Q: A loop phenylalanine, with two histidines close by, marks this site on a DUF4431 domain-containing protein from Betaproteobacteria.

The target is: MGIRIRVLSMSLASLFYLSANATNCLKYEPDVVALTGLLHRATFPGKPNFESVASGDEPETGFYLTLKQRICTQQDSGPDRQGHDSVNEVQLVLTPDQYDSLRPQIGKQVALRGQLFSSFTGHHHTDVLLRVTQ

The starting binder, a nanobody, is: QVQLQESGGGLVQAGGSLRLSCAASGRISSNYDMGWYRQAPGKERELVATIYSDGTTKYADSVRGRFTIARDNAKNTVYLQMNSLNPEDTAVYYCNAEEILGDGALFGPYWGQGTQVTVSS

Predicted structure:
Amino acid sequence: MGIRIRVLSMSLASLFYLSANATNCLKYEPDVVALTGLLHRATFPGKPNFESVASGDEPETGFYLTLKQRICTQQDSGPDRQGHDSVNEVQLVLTPDQYDSLRPQIGKQVALRGQLFSSFTGHHHTDVLLRVTQ
Amino acid sequence: QVQLQESGGGLVQAGGSLRLSCAASGRISSNYDMGWYRQAPGKERELVATIYSDGTTKYADSVRGRFTIARDNAKNTVYLQMNSLNPEDTAVYYCNAEEILGDGALFGPYWGQGTQVTVSS
Repeated sequence: MGIRIRVLSMSLASLFYLSANATNCLKYEPDVVALTGLLHRATFPGKPNFESVASGDEPETGFYLTLKQRICTQQDSGPDRQGHDSVNEVQLVLTPDQYDSLRPQIGKQVALRGQLFSSFTGHHHTDVLLRVTQ
Repeated sequence: QVQLQESGGGLVQAGGSLRLSCAASGRISSNYDMGWYRQAPGKERELVATIYSDGTTKYADSVRGRFTIARDNAKNTVYLQMNSLNPEDTAVYYCNAEEILGDGALFGPYWGQGTQVTVSS
């Protein structure tokens, strides 16, 4: 009585949720995406070891977007295209002009457009990064 | 923007040597890091070697002691000297360049088009 009815209902709903989530995940470059979130600074360890400022690594201060809504990304081929299921923060890759334009917006909610890639060097301090285009 | 041009790939017998070059052109500062990645058929692209702007180097374990990365800042060029090649080194080799400044990264990462290295037994 309950097993077949529960199994059919769970399978159909689970299948729809899994399919929708898989097809709704954002693609990496060259796809352009729009992300909204809190713009802020953060500092992470840089060269030579990318492990600890207290141990002598250079501090790297950059801009980050804490996302209003979590995203997922689709797995693709390459070290810069690894899929991630739940991303709530992205490091921004900016030109000098973009940096100057965004600096007054620190602490505010902003909407940014750009292309995604996944972390693959020690300079990449979030799982997914946004190369800002506009 | 920045363009990366790889060269120096080809066919070589096991035990042989090759030297890959990657020349950067366009707007790139002297503070960039450069690296070599490779992708064998049916495998993911993997790191081979990195040279940072301060001259520090890192190597994958599979190539340590056989491969040497070096840079010529005057030419904006990085080299990968590959010695004692074996068939497992057969892959397309990609150059990558990146600069992340403390105030939010300016350039890259950028990829070259790749150059084929084939090591015959």

How do they meet?

A: Numbering sequentially along each chain, that residue is target Phe120, and binder Tyr37, Asn96, Pro109 and Trp111 gather around it. Binder Asp33 and Glu98 hydrogen-bond to target His123 and His124, respectively. All structures and outcomes here are computed, not measured, and may be mistaken. Each design is compared with the best so far, the reference.

Q: What happens with alanine in place of the binder's Asp33 and aspartate in place of Gly104?

A: Asp33 in CDR1 bonds to target His123, and Gly104 in CDR3 pairs backbones with target Thr61. Predicted affinity falls sharply. No reliable pose emerges, so contacts cannot show which substitution is responsible.

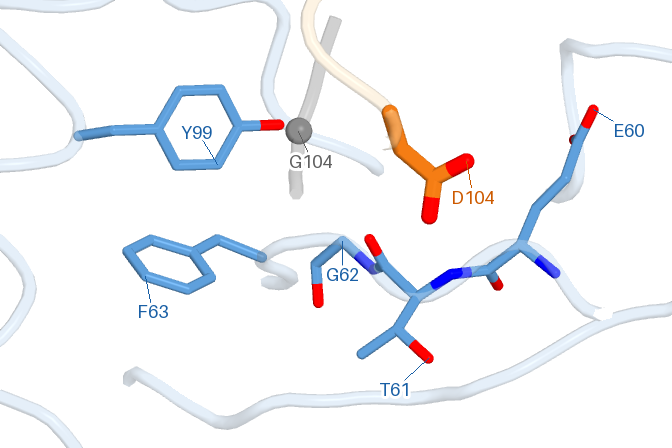
Aspartate (orange) in place of Gly104 (gray), with target residues including Glu60, Thr61 and Tyr99 in blue. Throughout, dashed lines are the polar contacts of just the one model drawn; the text counts only contacts that most of the models share.

Q: And glutamate in place of both Asp33 and Asp103?

A: Asp33 has its histidine bond, while Asp103 in CDR3 rests against target Tyr99. Computed binding is about level, and the reference stays. Glu33 still bonds to target His123, suggesting either acid serves, and Glu103 only grazes target Thr61 and Gly62.

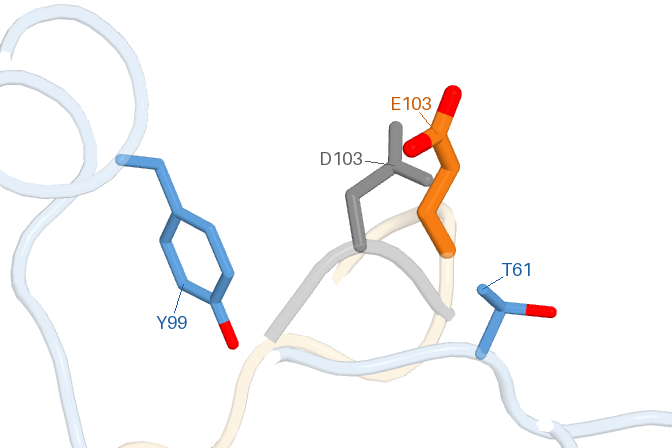
Glutamate in place of Asp103, with target Thr61 and Tyr99.

Q: What about isoleucine in place of Tyr52, with tyrosine in place of Leu106?

A: Tyr52 in CDR2 lies against target Lys47 and Phe50; Leu106 in CDR3 brushes target Leu94. This design is predicted to bind worse. Ile52 meets target Pro48 instead, while Tyr106 engages target Val93, Leu94 and His124. Lost aromatic packing at 52 or extra bulk at 106 could be responsible.

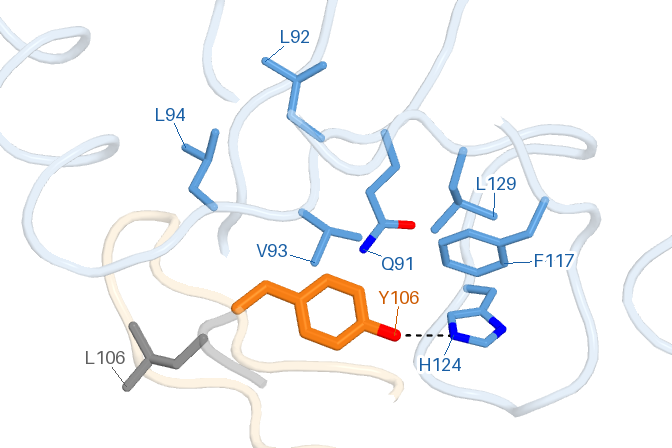
Tyrosine in place of Leu106, with target Val93, Leu94 and His124.

Q: Threonine in place of Asn96, and alanine in place of Leu101?

A: In CDR3, Asn96 touches target Phe120, and Leu101 has no lasting partner. Predicted affinity hardly moves, leaving the reference unchanged. Neither new residue holds a contact, so Asn96's packing seems dispensable.

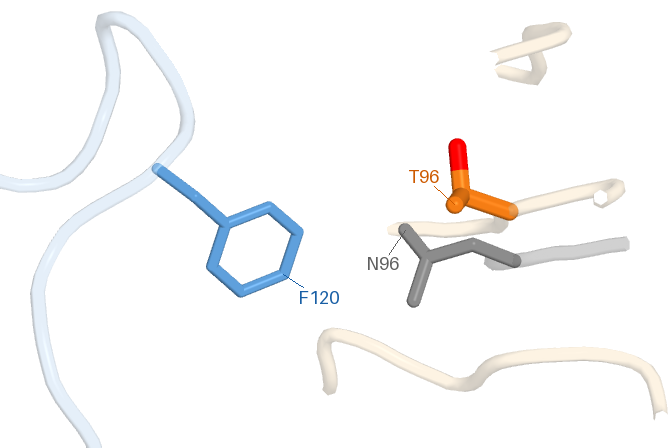
Threonine in place of Asn96, with target Phe120.

Q: How about valine in place of Asn96, and tyrosine in place of Leu101?

A: Again, only Asn96 starts with a partner, target Phe120. The modelled interface improves, making this the reference. Val96 skims that ring, Tyr101 settles against target Pro96, and binder Asp103 gains a salt bridge to target Arg41. Aromatic packing on proline plausibly helps, though neither substitution is isolated.

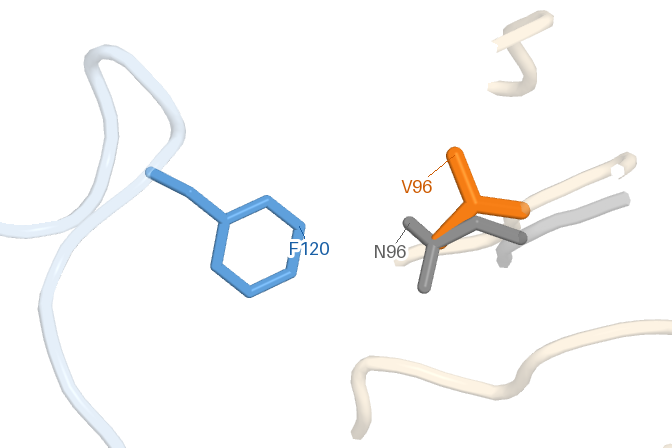
Valine in place of Asn96, with target Phe120.

Q: Leucine in place of Asp103, with glycine in place of Leu106?

A: Asp103 has that salt bridge and a backbone bond to target Thr61; Leu106 now leans on target Val93. Computed binding goes down. The pose shifts, Leu103 finds no stable partner, and Gly106 just reaches target Thr95. Losing both charge and hydrophobic packing may loosen the loop.

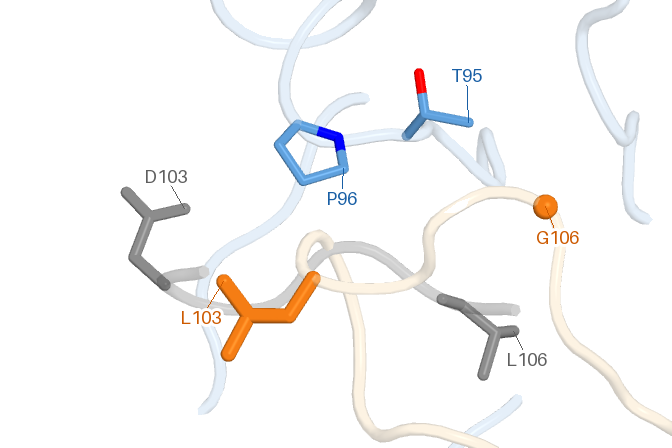
Leucine and glycine in place of Asp103 and Leu106, with target Thr95 and Pro96, the old binder overlaid on the new pose.

Q: What does phenylalanine in place of Ile100 do?

A: Ile100, in CDR3, sits against target His123. Predicted affinity falls. The ring keeps that contact and adds target Glu60, but binder Asp103 loses its salt bridge, perhaps because the bulk displaces the loop.

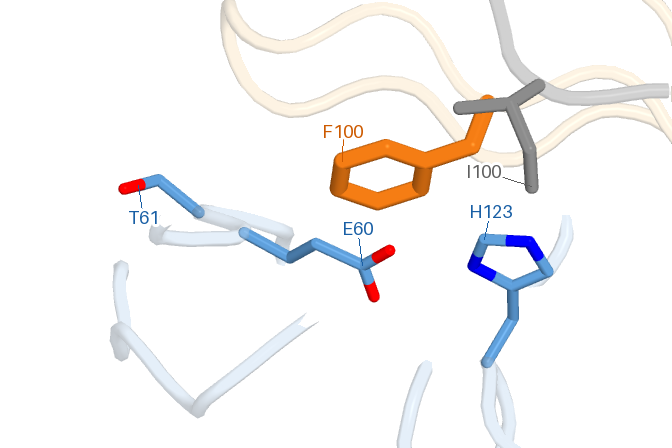
Phenylalanine in place of Ile100, with target Glu60 and His123.

Q: And valine in place of Pro109?

A: This CDR3 proline touches target Phe117 and Phe120. Computed binding goes up, and the valine joins the reference. It keeps both contacts, reaches target Val93 and hydrogen-bonds through its backbone to target Arg131. A branched hydrophobe with a freer backbone probably fits this nonpolar patch more closely.

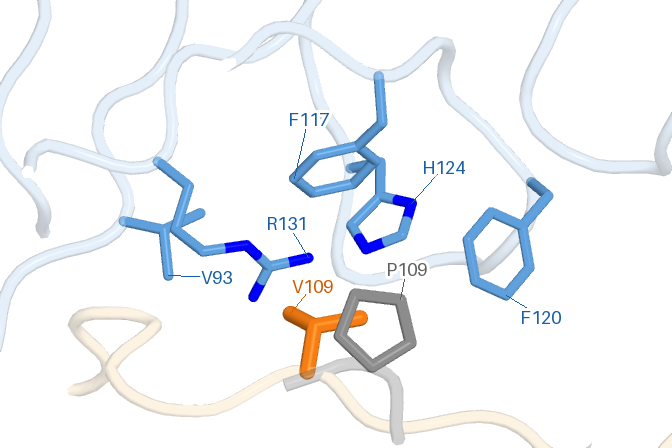
Valine in place of Pro109, with target Val93, Phe117, Phe120 and Arg131.

Q: Arginine in place of Gly104?

A: Gly104 now lightly touches target Glu60 and Thr61. The modelled interface deteriorates greatly. Arginine forms a salt bridge with target Glu58, but binder Asp103 and Ala105 lose their backbone bonds to Thr61. The loop may need glycine's small size or flexibility to lie along that strand.

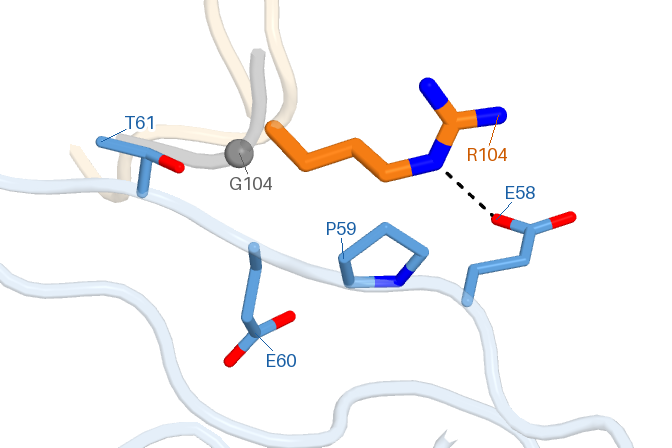
Arginine in place of Gly104, with target Glu58, Glu60 and Thr61.

Q: What about phenylalanine in place of Leu106?

A: Leu106 contacts target Val93 and pairs backbones with target Leu94. The design is predicted to bind far worse. Phe106 retains only a glancing contact with Leu94, suggesting the ring fits poorly where leucine sits.

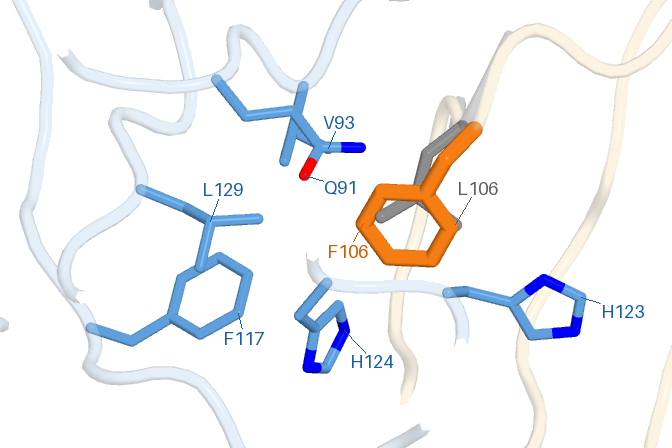
Phenylalanine in place of Leu106, with target Val93, Phe117 and His124.

Q: And that substitution together with leucine in place of Phe107?

A: Leu106 starts as before, and neighbouring Phe107 covers target Thr95 and Pro96. Computed binding goes down steeply. Leu107 keeps both partners, and Phe106 nestles among target Val93, Phe117, His124 and Leu129. These contacts don't explain the result, although both Phe106 designs cost framework Arg45 its hold on target Pro79 and Phe120.

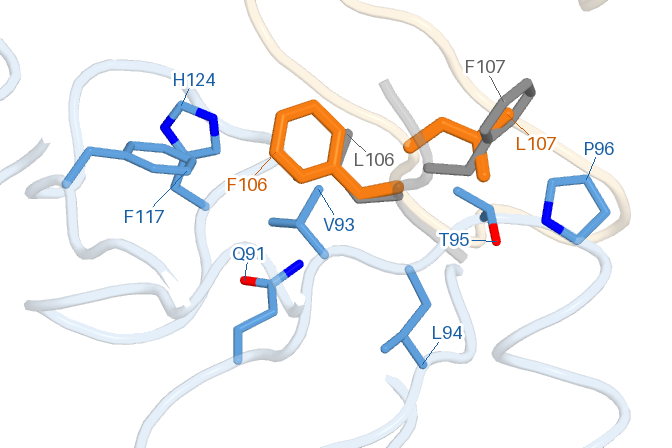
Phenylalanine and leucine in place of Leu106 and Phe107, with target Val93, Pro96 and Phe117.

Q: Glycine in place of Ala105, with methionine in place of Phe107?

A: Ala105 touches target Tyr99 and pairs backbones with target Thr61; Phe107 covers target Thr95 and Pro96. Predicted affinity rises, and both substitutions carry forward. Gly105 keeps the backbone bond, Met107 meets Pro96, and binder Leu106 gains a backbone bond to Tyr99. Trimming either side chain may let the loop settle.

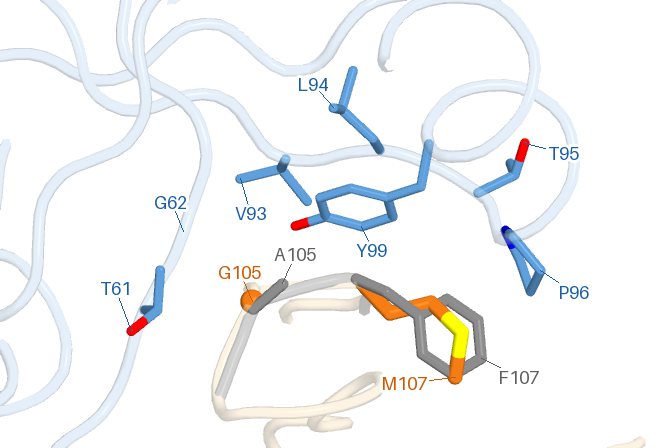
Glycine and methionine in place of Ala105 and Phe107, with target Thr61, Pro96 and Tyr99.

Q: What follows from proline in place of Leu106?

A: Leu106 touches target Val93, its backbone bonding to target Leu94 and Tyr99. The modelled interface deteriorates. Proline keeps these partners and adds target Gln91, so local contacts offer no clear explanation. Binder Asp54 approaches target Glu58, possibly bringing repulsion.

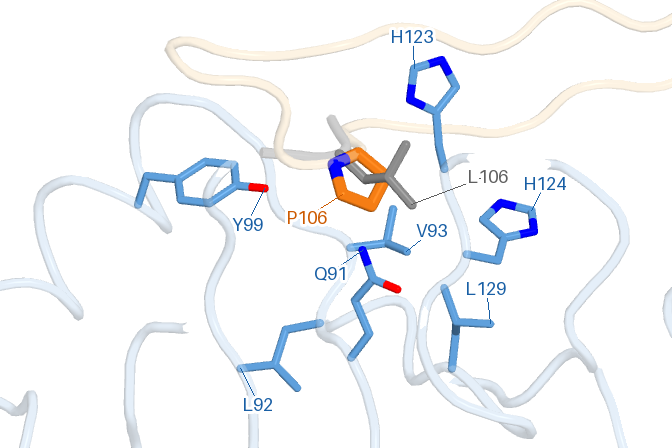
Proline in place of Leu106, with target Gln91, Val93 and Tyr99.

Q: Arginine in place of both Lys58 and Glu98?

A: Lys58 in CDR2 grazes target Pro48 and Asn49; Glu98 in CDR3 hydrogen-bonds to target Thr121 and His124. Predicted affinity falls a long way, with no dependable pose. Replacing an acceptor with a long, positive donor at 98 is the likelier cause, though the two substitutions are not separated.

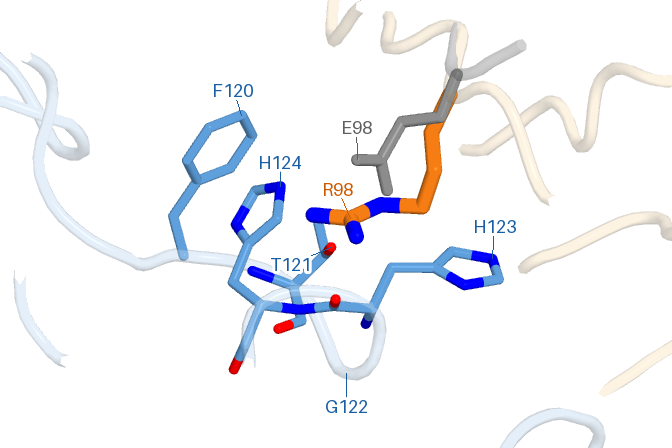
Arginine in place of Glu98, overlaid on the earlier pose, with target Thr121 and His124.

Q: Asparagine in place of Val96, and glutamine in place of Met107?

A: Val96 rests on target Phe120, and Met107 on target Pro96. This design is predicted to bind better and becomes the reference. Asn96 brushes target Thr121, Gln107 keeps the proline contact, and binder Tyr101 gains a hydrogen bond to target Asp100. A polar residue may suit this helix edge, but neither substitution can take sole credit.

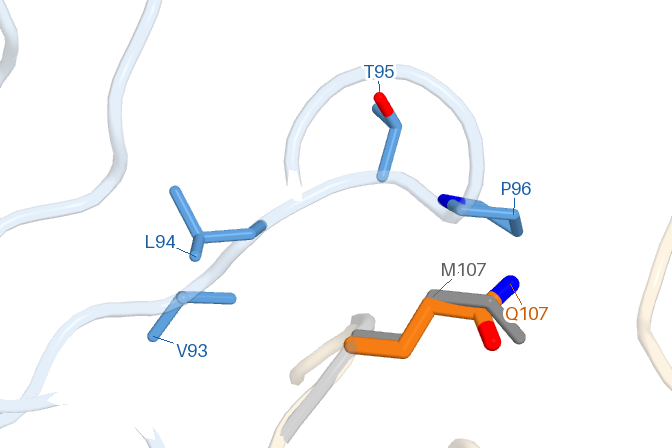
Glutamine in place of Met107, with target Thr95 and Pro96.

Q: Which design is best overall?

A: That one, predicted to bind far better than the start. It differs by Tyr101, Gly105, Gln107 and Val109.

Its sequence is: QVQLQESGGGLVQAGGSLRLSCAASGRISSNYDMGWYRQAPGKERELVATIYSDGTTKYADSVRGRFTIARDNAKNTVYLQMNSLNPEDTAVYYCNAEEIYGDGGLQGVYWGQGTQVTVSS

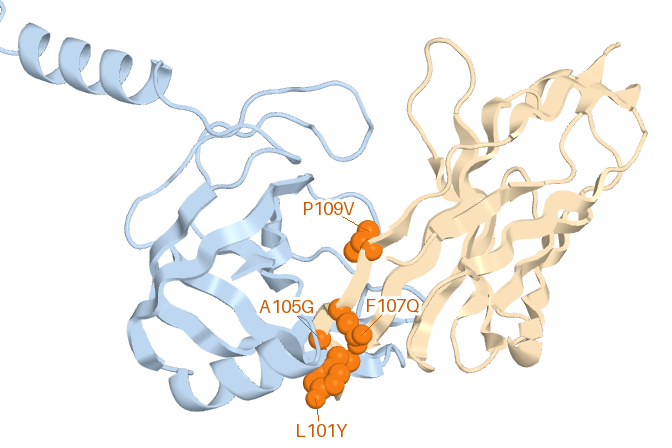
The final complex, target pale blue and binder pale orange, with changed side chains as orange spheres.

Q: What does this target want from a binder?

A: The predictions favor acids at binder positions 33 and 98 for the target's histidine loop, with Ile100 alongside. They keep framework Tyr37, Arg45 and Trp111 around target Phe120, and binder Tyr52 against target Phe50. In CDR3 they favor tyrosine at 101 and glutamine at 107 beside target Pro96, glycines at 104 and 105 along target Thr61, leucine at 106 on target Val93, and valine at 109 on target Phe117. Several of these preferences rest on paired substitutions. The predictions argue against aromatic rings at 100 or 106, glycine or proline at 106, charged side chains at 104 and, probably, a positive charge at 98.